The binder, a nanobody, covered a mostly helical surface of human cytochrome c oxidase assembly factor 7, where leucines and aromatic rings lay among polar side chains.

Target sequence: AGMVDFQDEEQVKSFLENMEVECNYHCYHEKDPDGCYRLVDYLEGIRKNFDEAAKVLKFNCEENQHSDSCYKLGAYYVTGKGGLTQDLKAAARCFLMACEKPGKKSIAACHNVGLLAHDGQVNEDGQPDLGKARDYYTRACDGGYTSSCFNLSAMFLQGAPGFPKDMDLACKYSMKACDLGHIWACANASRMYKLGDGVDKDEAKAEVLKNRAQQLHKEQQKGVQPLTFG

Starting nanobody: QLQLVESGGGLVQAGGSLRLSCTASGFTQTMGWFRQGPGKEREFVASIGIELGITYYADSVKGRFTISRDNAKNTLYLQMNSLKSEDTAVYYCAAGLRPSSRVEGEYDYWGKGTRVTVSS

Here is the predicted structure of the unmutated complex.
């Protein structure tokens, strides 16, 4: 009798209760930050107890500077989850801590710092801070975060007061985002090569990029119509 | 060009509910709802940022309206509850390439609007 029969409700219930006890012990008694994070996973996934998950996240982020816990706590603050009131300034602090510490979500956290700076609500003057957005998107893009590369390309393509349009950089970041699998970045890069905008005109490369966008779109299809821009 | 198609408008009694939908034909960073009542200027109602799901609501609708998005269908929703006569307006779906905005001028794409009439 060593294995749990996952079709037996009593054995499954007992297994889950033992797992909760073990996660609690590893988190609070052994003071293992990864143990705390496993407790959060259990509370979210099994118990759907987001209020208690938020408490564990706060402990682990604030006391242990655990990167992935800070990341998830930031996400809770963004949406007001787990009994927390929405607080974008608290979210930004959490994402910054997650960005600066090693972890699975460090790069995503850096992206979110950039996104919040770009949004502007957390900034002192309430306005976008495009320099900060660029800096953190660049860090995340250098780490392979697709959305950051795309957002950088869009910033340089569009331009703004105090942030000049730059087609060379727009093409550079569109190509990086396309290589990382971003459908619309591939379409943008294709258009840049077809027109010779930011690069020397190259219709063969434009066609390769167009075909890649189409293939990425097909890989995304599961009964949902693809998103395109006109 | 990105296209936005609204639906779900109509006539409803005060205290009632209505759900507006808006389908986008392309990528955006933010989507929102604005409305224009009779003899009034167009005003912000609600918005949602696509990546983080950050929502904003005008004070006049907070607690009564809920904005949401179905990423799989690229469809924006506005659930309007506890409707009042002052909610009577043409409701416009809007989309922008910046991560968020509550300012009309920062939205680049607009739908044609759907009419909502709240009767007493």
């Amino acid at each position: 009798a060593g294995m749990v029969d996952f079709q037996d409700e009593e054995q499954v219930k007992s297994f889950l209760e033992n797992m909760e006890v073990e996660c609690n012990y590893h988190c609070y008694h052994e003071k293992d930050p990864d143990g705390c994070y496993r407790l959060v996973d259990y509370l979210e996934g099994i118990r759907k107890n987001f209020d208690e998950a938020a408490k564990v996240l706060k402990f682990n982020c604030e006391e242990n500077q655990h990167s992935d816990s800070c990341y998830k706590l930031g996400a809770y603050y963004v949406t007001g989850k787990g009994g927390l009131t929405q607080d974008l300034k608290a979210a930004a602090r959490c994402f910054l801590m997650a960005c600066e510490k090693p972890g699975k979500k460090s790069i995503a956290a850096c992206h979110n710092v950039g996104l919040l700076a770009h949004d502007g609500q957390v900034n002192e003057d309430g306005q976008p801070d495009l320099g900060k957005a660029r800096d953190y998107y660049t860090r995340a893009c250098d780490g392979g975060y697709t959305s950051s590369c795309f957002n950088l390309s869009a910033m340089f393509l569009q331009g703004a007061p105090g942030f000049p349009k730059d087609m060379d950089l727009a093409c550079k970041y569109s190509m990086k985002a396309c290589d990382l699998g971003h459908i619309w970045a591939c379409a943008n890069a294709s258009r840049m090569y077809k027109l010779g905008d930011g690069v020397d005109k190259d219709e063969a490369k434009a066609e390769v990029l167009k075909n890649r966008a189409q293939q990425l779109h097909k890989e995304q299809q599961k009964g949902v119509q693809p998103l395109t821009f006109g | 060009q990105l296209q936005l198609v609204e639906s779900g408008g109509g006539l409803v009694q005060a205290g009632g509910s209505l759900r507006l939908s808006c389908t986008a034909s392309g990528f955006t960073q933010t989507m929102g709802w604005f409305r224009q009542g009779p003899g009034k200027e167009r005003e912000f109602v609600a918005s949602i940022g696509i990546e983080l799901g950050i929502t904003y609501y005008a004070d006049s609708v907070k607690g009564r309206f809920t904005i949401s998005r179905d990423n799989a269908k690229n469809t924006l929703y506005l659930q309007m509850n506890s409707l009042k006569s002052e909610d009577t307006a043409v409701y416009y779906c809007a989309a922008g390439l910046r991560p968020s905005s509550r300012v009309e001028g920062e939205y680049d794409y607009w739908g044609k609007g759907t009419r909502v009439t709240v009767s007493s």

Residues are numbered sequentially along each chain, not by an antibody scheme. Each candidate was built from and compared with the best design so far, called the reference. All structures and outcomes were computed, and none was checked by experiment.

## Candidate 1: position 98

Judged against the starting reference, arginine 98 to tyrosine conferred greatly diminished predicted binding. Arginine had rested against target Pro128. With tyrosine, the binder could not be placed reliably, so no contacts explained the loss.

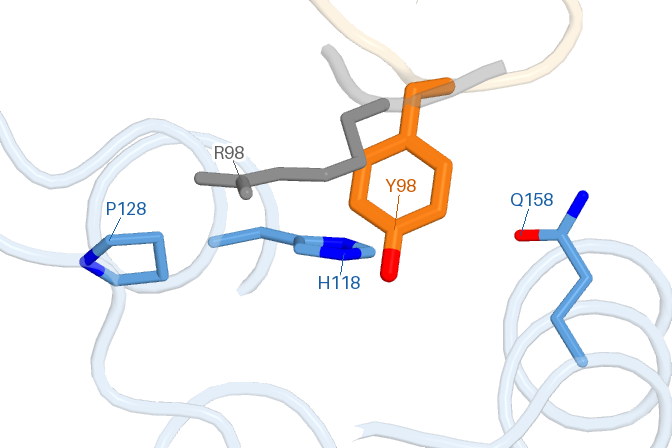
Arginine 98 (old, gray) to tyrosine (new, orange), with target His118, Pro128 and Gln158 in blue. Dashes in these pictures mark polar contacts in a single prediction; the description keeps to bonds found in a majority of the models.

## Candidate 2: position 27

When the binder took on phenylalanine 27 to leucine, its modelled engagement was impaired. Phenylalanine had touched target Phe150 and Trp184, whereas leucine reached only Phe150, suggesting that this aromatic patch preferred a broad ring.

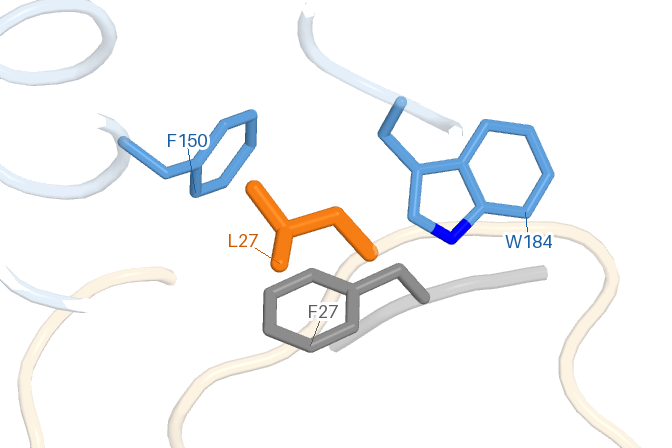
Phenylalanine 27 to leucine, with target Phe150 and Trp184.

## Candidate 3: positions 26 and 100

Glycine 26 to tyrosine and serine 100 to tyrosine left a weaker predicted binder. Tyr26 reached a new patch around target Arg191 and Met192, but Tyr100 lost serine's hydrogen bond to target Asp119, and the binder sat differently. Added contacts may not help when the whole interface rearranges.

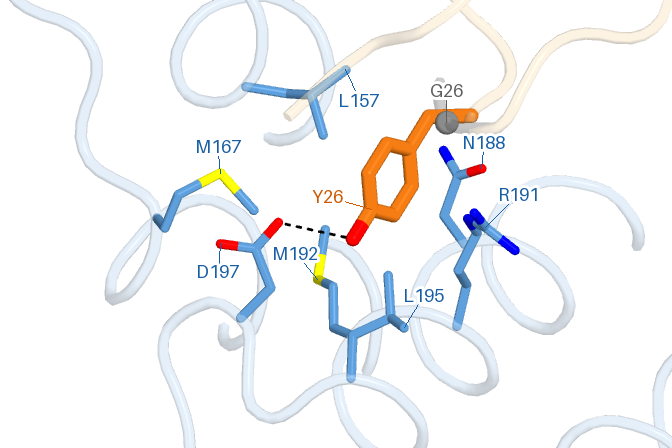
Glycine 26 to tyrosine near target Arg191, Met192 and Asp197, with the old binder overlaid on the new pose.

## Candidate 4: positions 54, 97, 98 and 103

Carrying isoleucine 54 to tyrosine, leucine 97 to isoleucine, arginine 98 to leucine and valine 103 to arginine, the binder was predicted to bind better than the reference.

Tyr54 extended beyond target Leu88 to Leu116 and Asp119, and Ile97 met target Phe150. Leu98 settled among target His118, Asn151, Ala154 and Met155, while Arg103 took over target Pro128 and hydrogen-bonded to the backbone of nearby Gly126. Broader packing probably outweighed the hydrogen bonds lost as the binder shifted, though no replacement could be credited alone. All four were carried forward.

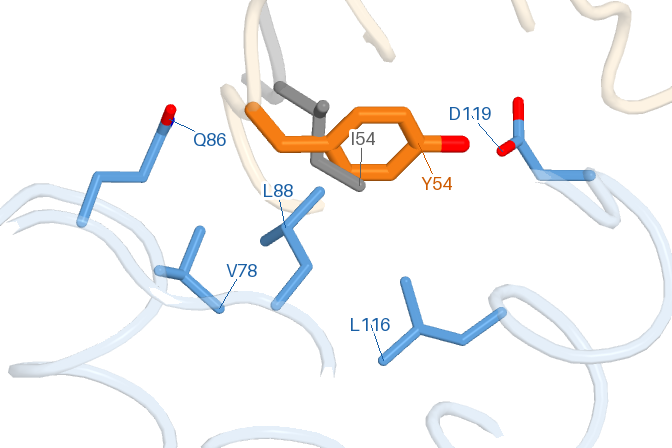
Isoleucine 54 to tyrosine, with target Leu88, Leu116 and Asp119.

## Candidate 5: position 30

With threonine 30 to valine, computed binding was essentially untouched. Neither side chain made lasting contact with the target, and the reference stayed.

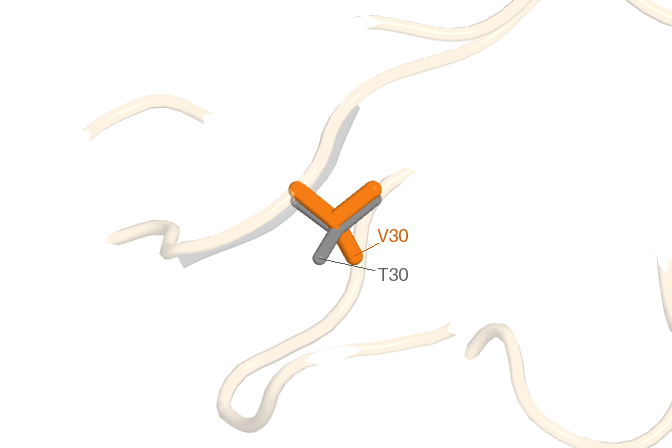
Threonine 30 to valine, with no target residue close enough to draw.

## Candidate 6: position 99

The proline 99 to asparagine variant performed far worse than the reference in the predictions. Proline had lain against target His118 and Asp119, and asparagine yielded no dependable placement. The rigid ring may have both supplied packing and shaped its loop.

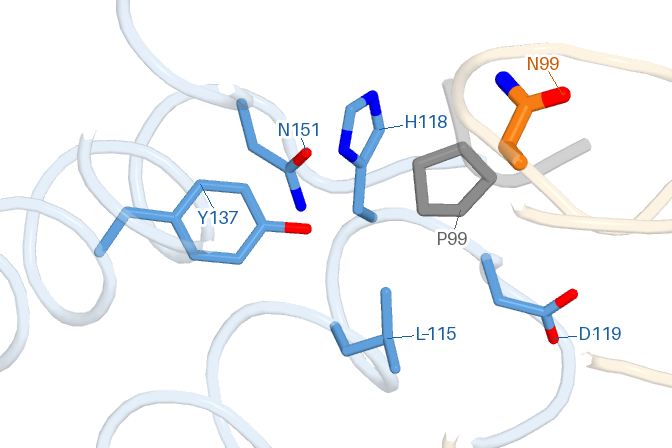
Proline 99 to asparagine, with target Leu115, His118 and Asp119.

## Candidate 7: positions 29, 54, 98 and 103

Glutamine 29 to asparagine, tyrosine 54 to isoleucine, leucine 98 to arginine and arginine 103 to aspartate conferred sharply diminished predicted binding. Asn29 kept the hydrogen bond to target Asn151, but Ile54 held only target Leu88, Arg98 lost target Ala154 and Met155, and Asp103 disengaged. The binder shifted, and reduced packing probably contributed to the decline.

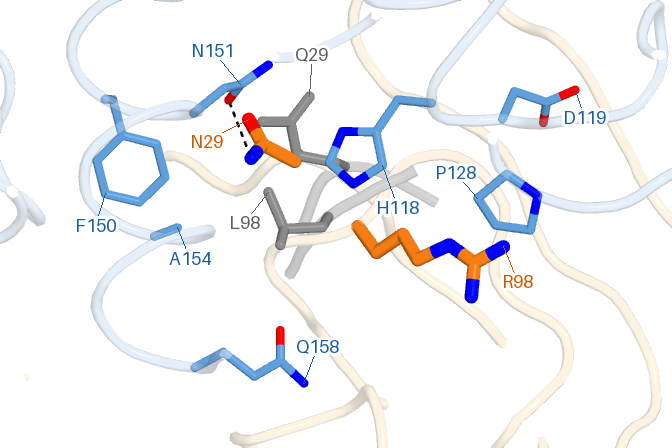
Leucine 98 to arginine and glutamine 29 to asparagine, with target His118, Pro128, Phe150 and Asn151.

## Candidate 8: positions 98 and 106

When the binder took on leucine 98 to serine and glutamate 106 to glycine, its expected engagement was preserved. Serine exchanged leucine's packing for a hydrogen bond to target Gln158, perhaps an even trade, while Glu106 had only grazed target Pro128. Neither replacement was kept.

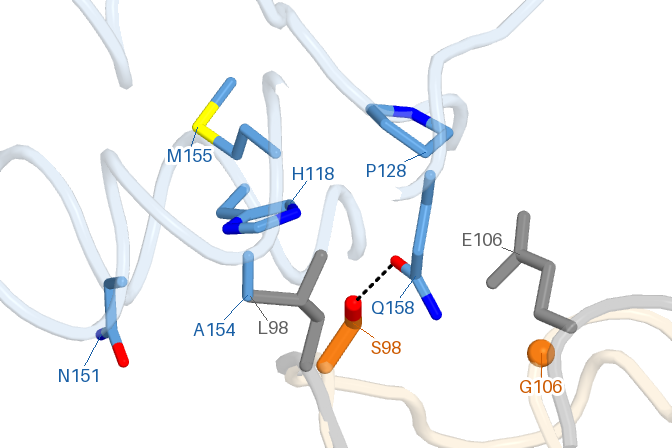
Leucine 98 to serine and glutamate 106 to glycine, with target Pro128, Met155 and Gln158.

## Candidate 9: positions 29 and 54

Glutamine 29 to threonine and tyrosine 54 to valine left a weaker binder in the model. Threonine lost the hydrogen bond to target Asn151, and valine retained target Leu88 but not Leu116 or Asp119. Both were plausibly too short.

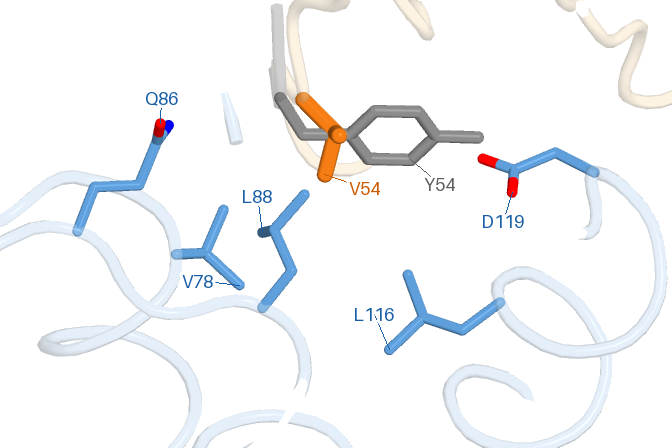
Tyrosine 54 to valine, with target Leu88, Leu116 and Asp119.

## Candidate 10: positions 28 and 30

Carrying threonine 28 to proline and threonine 30 to valine, the binder was expected to bind better than the reference. Neither position steadily touched the target before or after, although binder Leu2 now met target Trp184. Valine alone had been neutral, which pointed to proline or the pairing, perhaps through a stiffer loop. Both entered the reference.

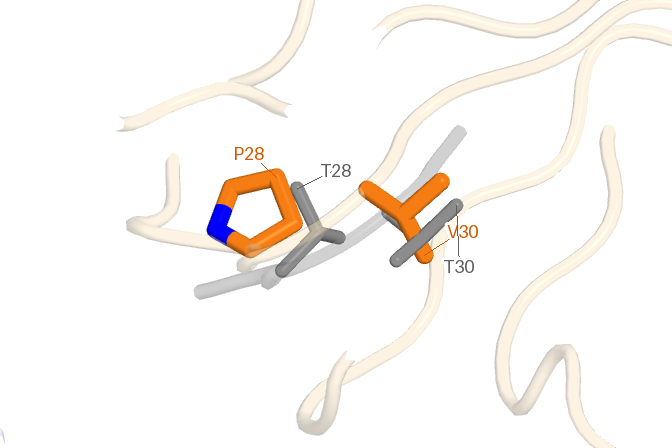
Threonine 28 to proline and threonine 30 to valine, with no target residue close enough to draw.

## Candidate 11: positions 29, 54, 55 and 102

With glutamine 29 to methionine, tyrosine 54 to asparagine, threonine 55 to leucine and arginine 102 to histidine, predicted binding was severely compromised. Met29 and Leu55 lost hydrogen bonds to target Asn151 and Gln86, respectively. Asn54 held only target Leu88, and binder Tyr56 let go of target Leu88 and Asp119. These losses probably compounded.

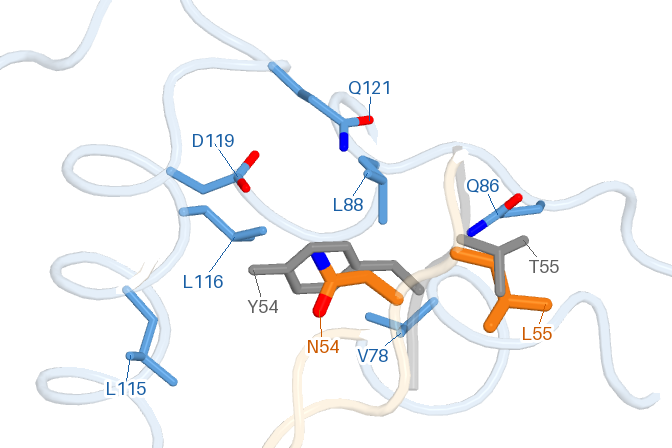
Tyrosine 54 to asparagine and threonine 55 to leucine, with target Gln86, Leu88 and Asp119.

## Candidate 12: position 53

The glycine 53 to proline variant performed slightly better in the predictions and became the reference. Glycine had only brushed target Val78, whereas proline pressed against it. Binder Glu51 and Leu52 lost contact with target Leu115, possibly offsetting part of this hydrophobic gain.

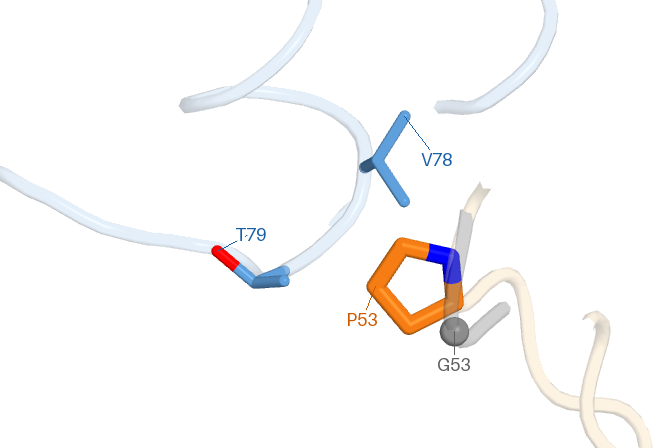
Glycine 53 to proline, with target Val78 and Thr79.

## Candidate 13: positions 54, 98, 103 and 106

Judged against the reference, tyrosine 54 to threonine, leucine 98 to glycine, arginine 103 to aspartate and glutamate 106 to glutamine conferred much poorer computed binding. Thr54 kept only target Leu88, Gly98 gave up leucine's packing, and the binder shifted. Arg103 and Glu106 had made little contact, so the first two replacements seemed the likelier causes.

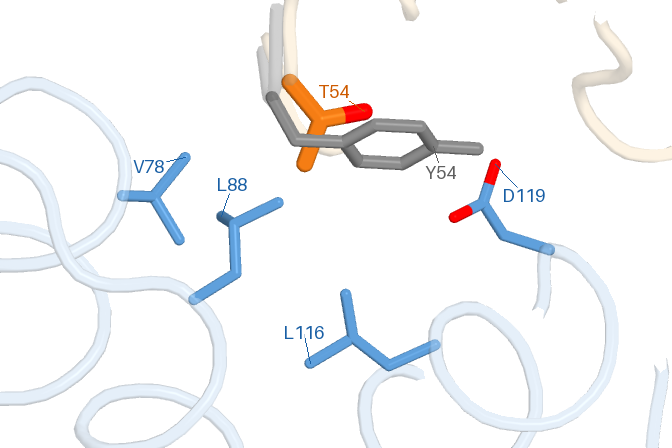
Tyrosine 54 to threonine, with target Leu88, Leu116 and Asp119.

## Candidate 14: positions 100 and 103

When the binder took on serine 100 to arginine and arginine 103 to tyrosine, its modelled engagement was impaired. Both old residues had merely skimmed the target. Arg100 gained a hydrogen bond to target Gln158, but Tyr103 found no steady partner. Binder Tyr56 and Pro99 lost their packing against target Asp119, possibly the greater cost.

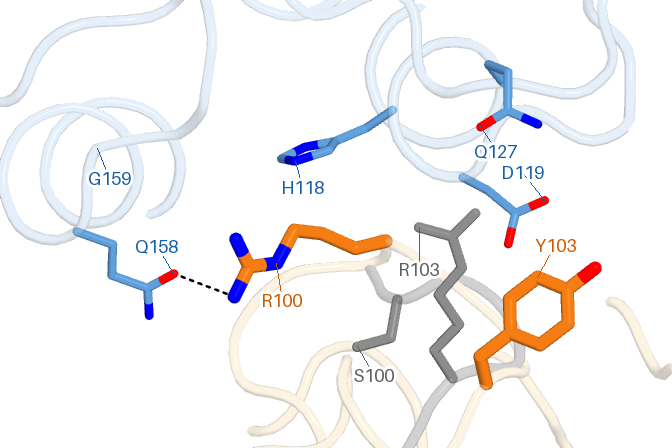
Serine 100 to arginine and arginine 103 to tyrosine, with target Asp119, Gln127 and Gln158.

## Candidate 15: position 102

Arginine 102 to threonine left a stronger predicted binder and was kept. Arginine had leaned on and hydrogen-bonded to target Gln121, which threonine hardly reached, so the contacts did not explain the gain.

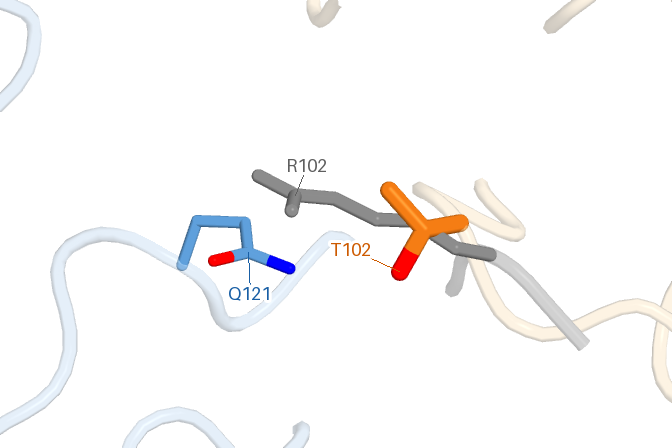
Arginine 102 to threonine, with target Gln121.

## What the predictions favored

Candidate 15 was the best overall, with far better predicted binding than the start. It had acquired Pro28, Val30, Pro53, Tyr54, Ile97, Leu98, Thr102 and Arg103.

Final sequence: QLQLVESGGGLVQAGGSLRLSCTASGFPQVMGWFRQGPGKEREFVASIGIELPYTYYADSVKGRFTISRDNAKNTLYLQMNSLKSEDTAVYYCAAGILPSSTREGEYDYWGKGTRVTVSS

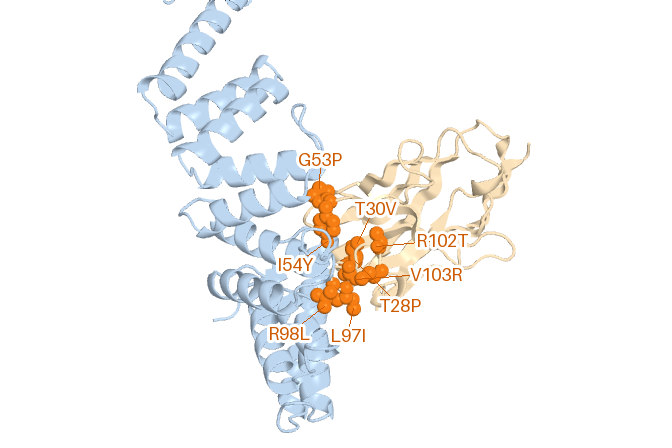
The final complex, with the target pale blue, the binder pale orange and replaced side chains as orange spheres.

The predictions favored aromatic rings at two binder positions: phenylalanine at 27 beside target Trp184, and tyrosine at 54 across target Leu88, Leu116 and Asp119. Every candidate that removed Tyr54 fared worse, although each carried other replacements. Binder Gln29 and Tyr56 supplied hydrogen bonds to target Asn151 and Asp119, respectively.

Proline suited position 99 against target His118, helped slightly at 53 against target Val78, and was favored at 28 alongside Val30. Position 98 accepted leucine for packing or, alongside Gly106, serine for hydrogen bonding.

The predictions argued against tyrosine at 98, asparagine at 99 and leucine at 27. Less certainly, because they appeared only in combinations, they also disfavored smaller side chains at 54, bulky ones at 100 and aspartate at 103.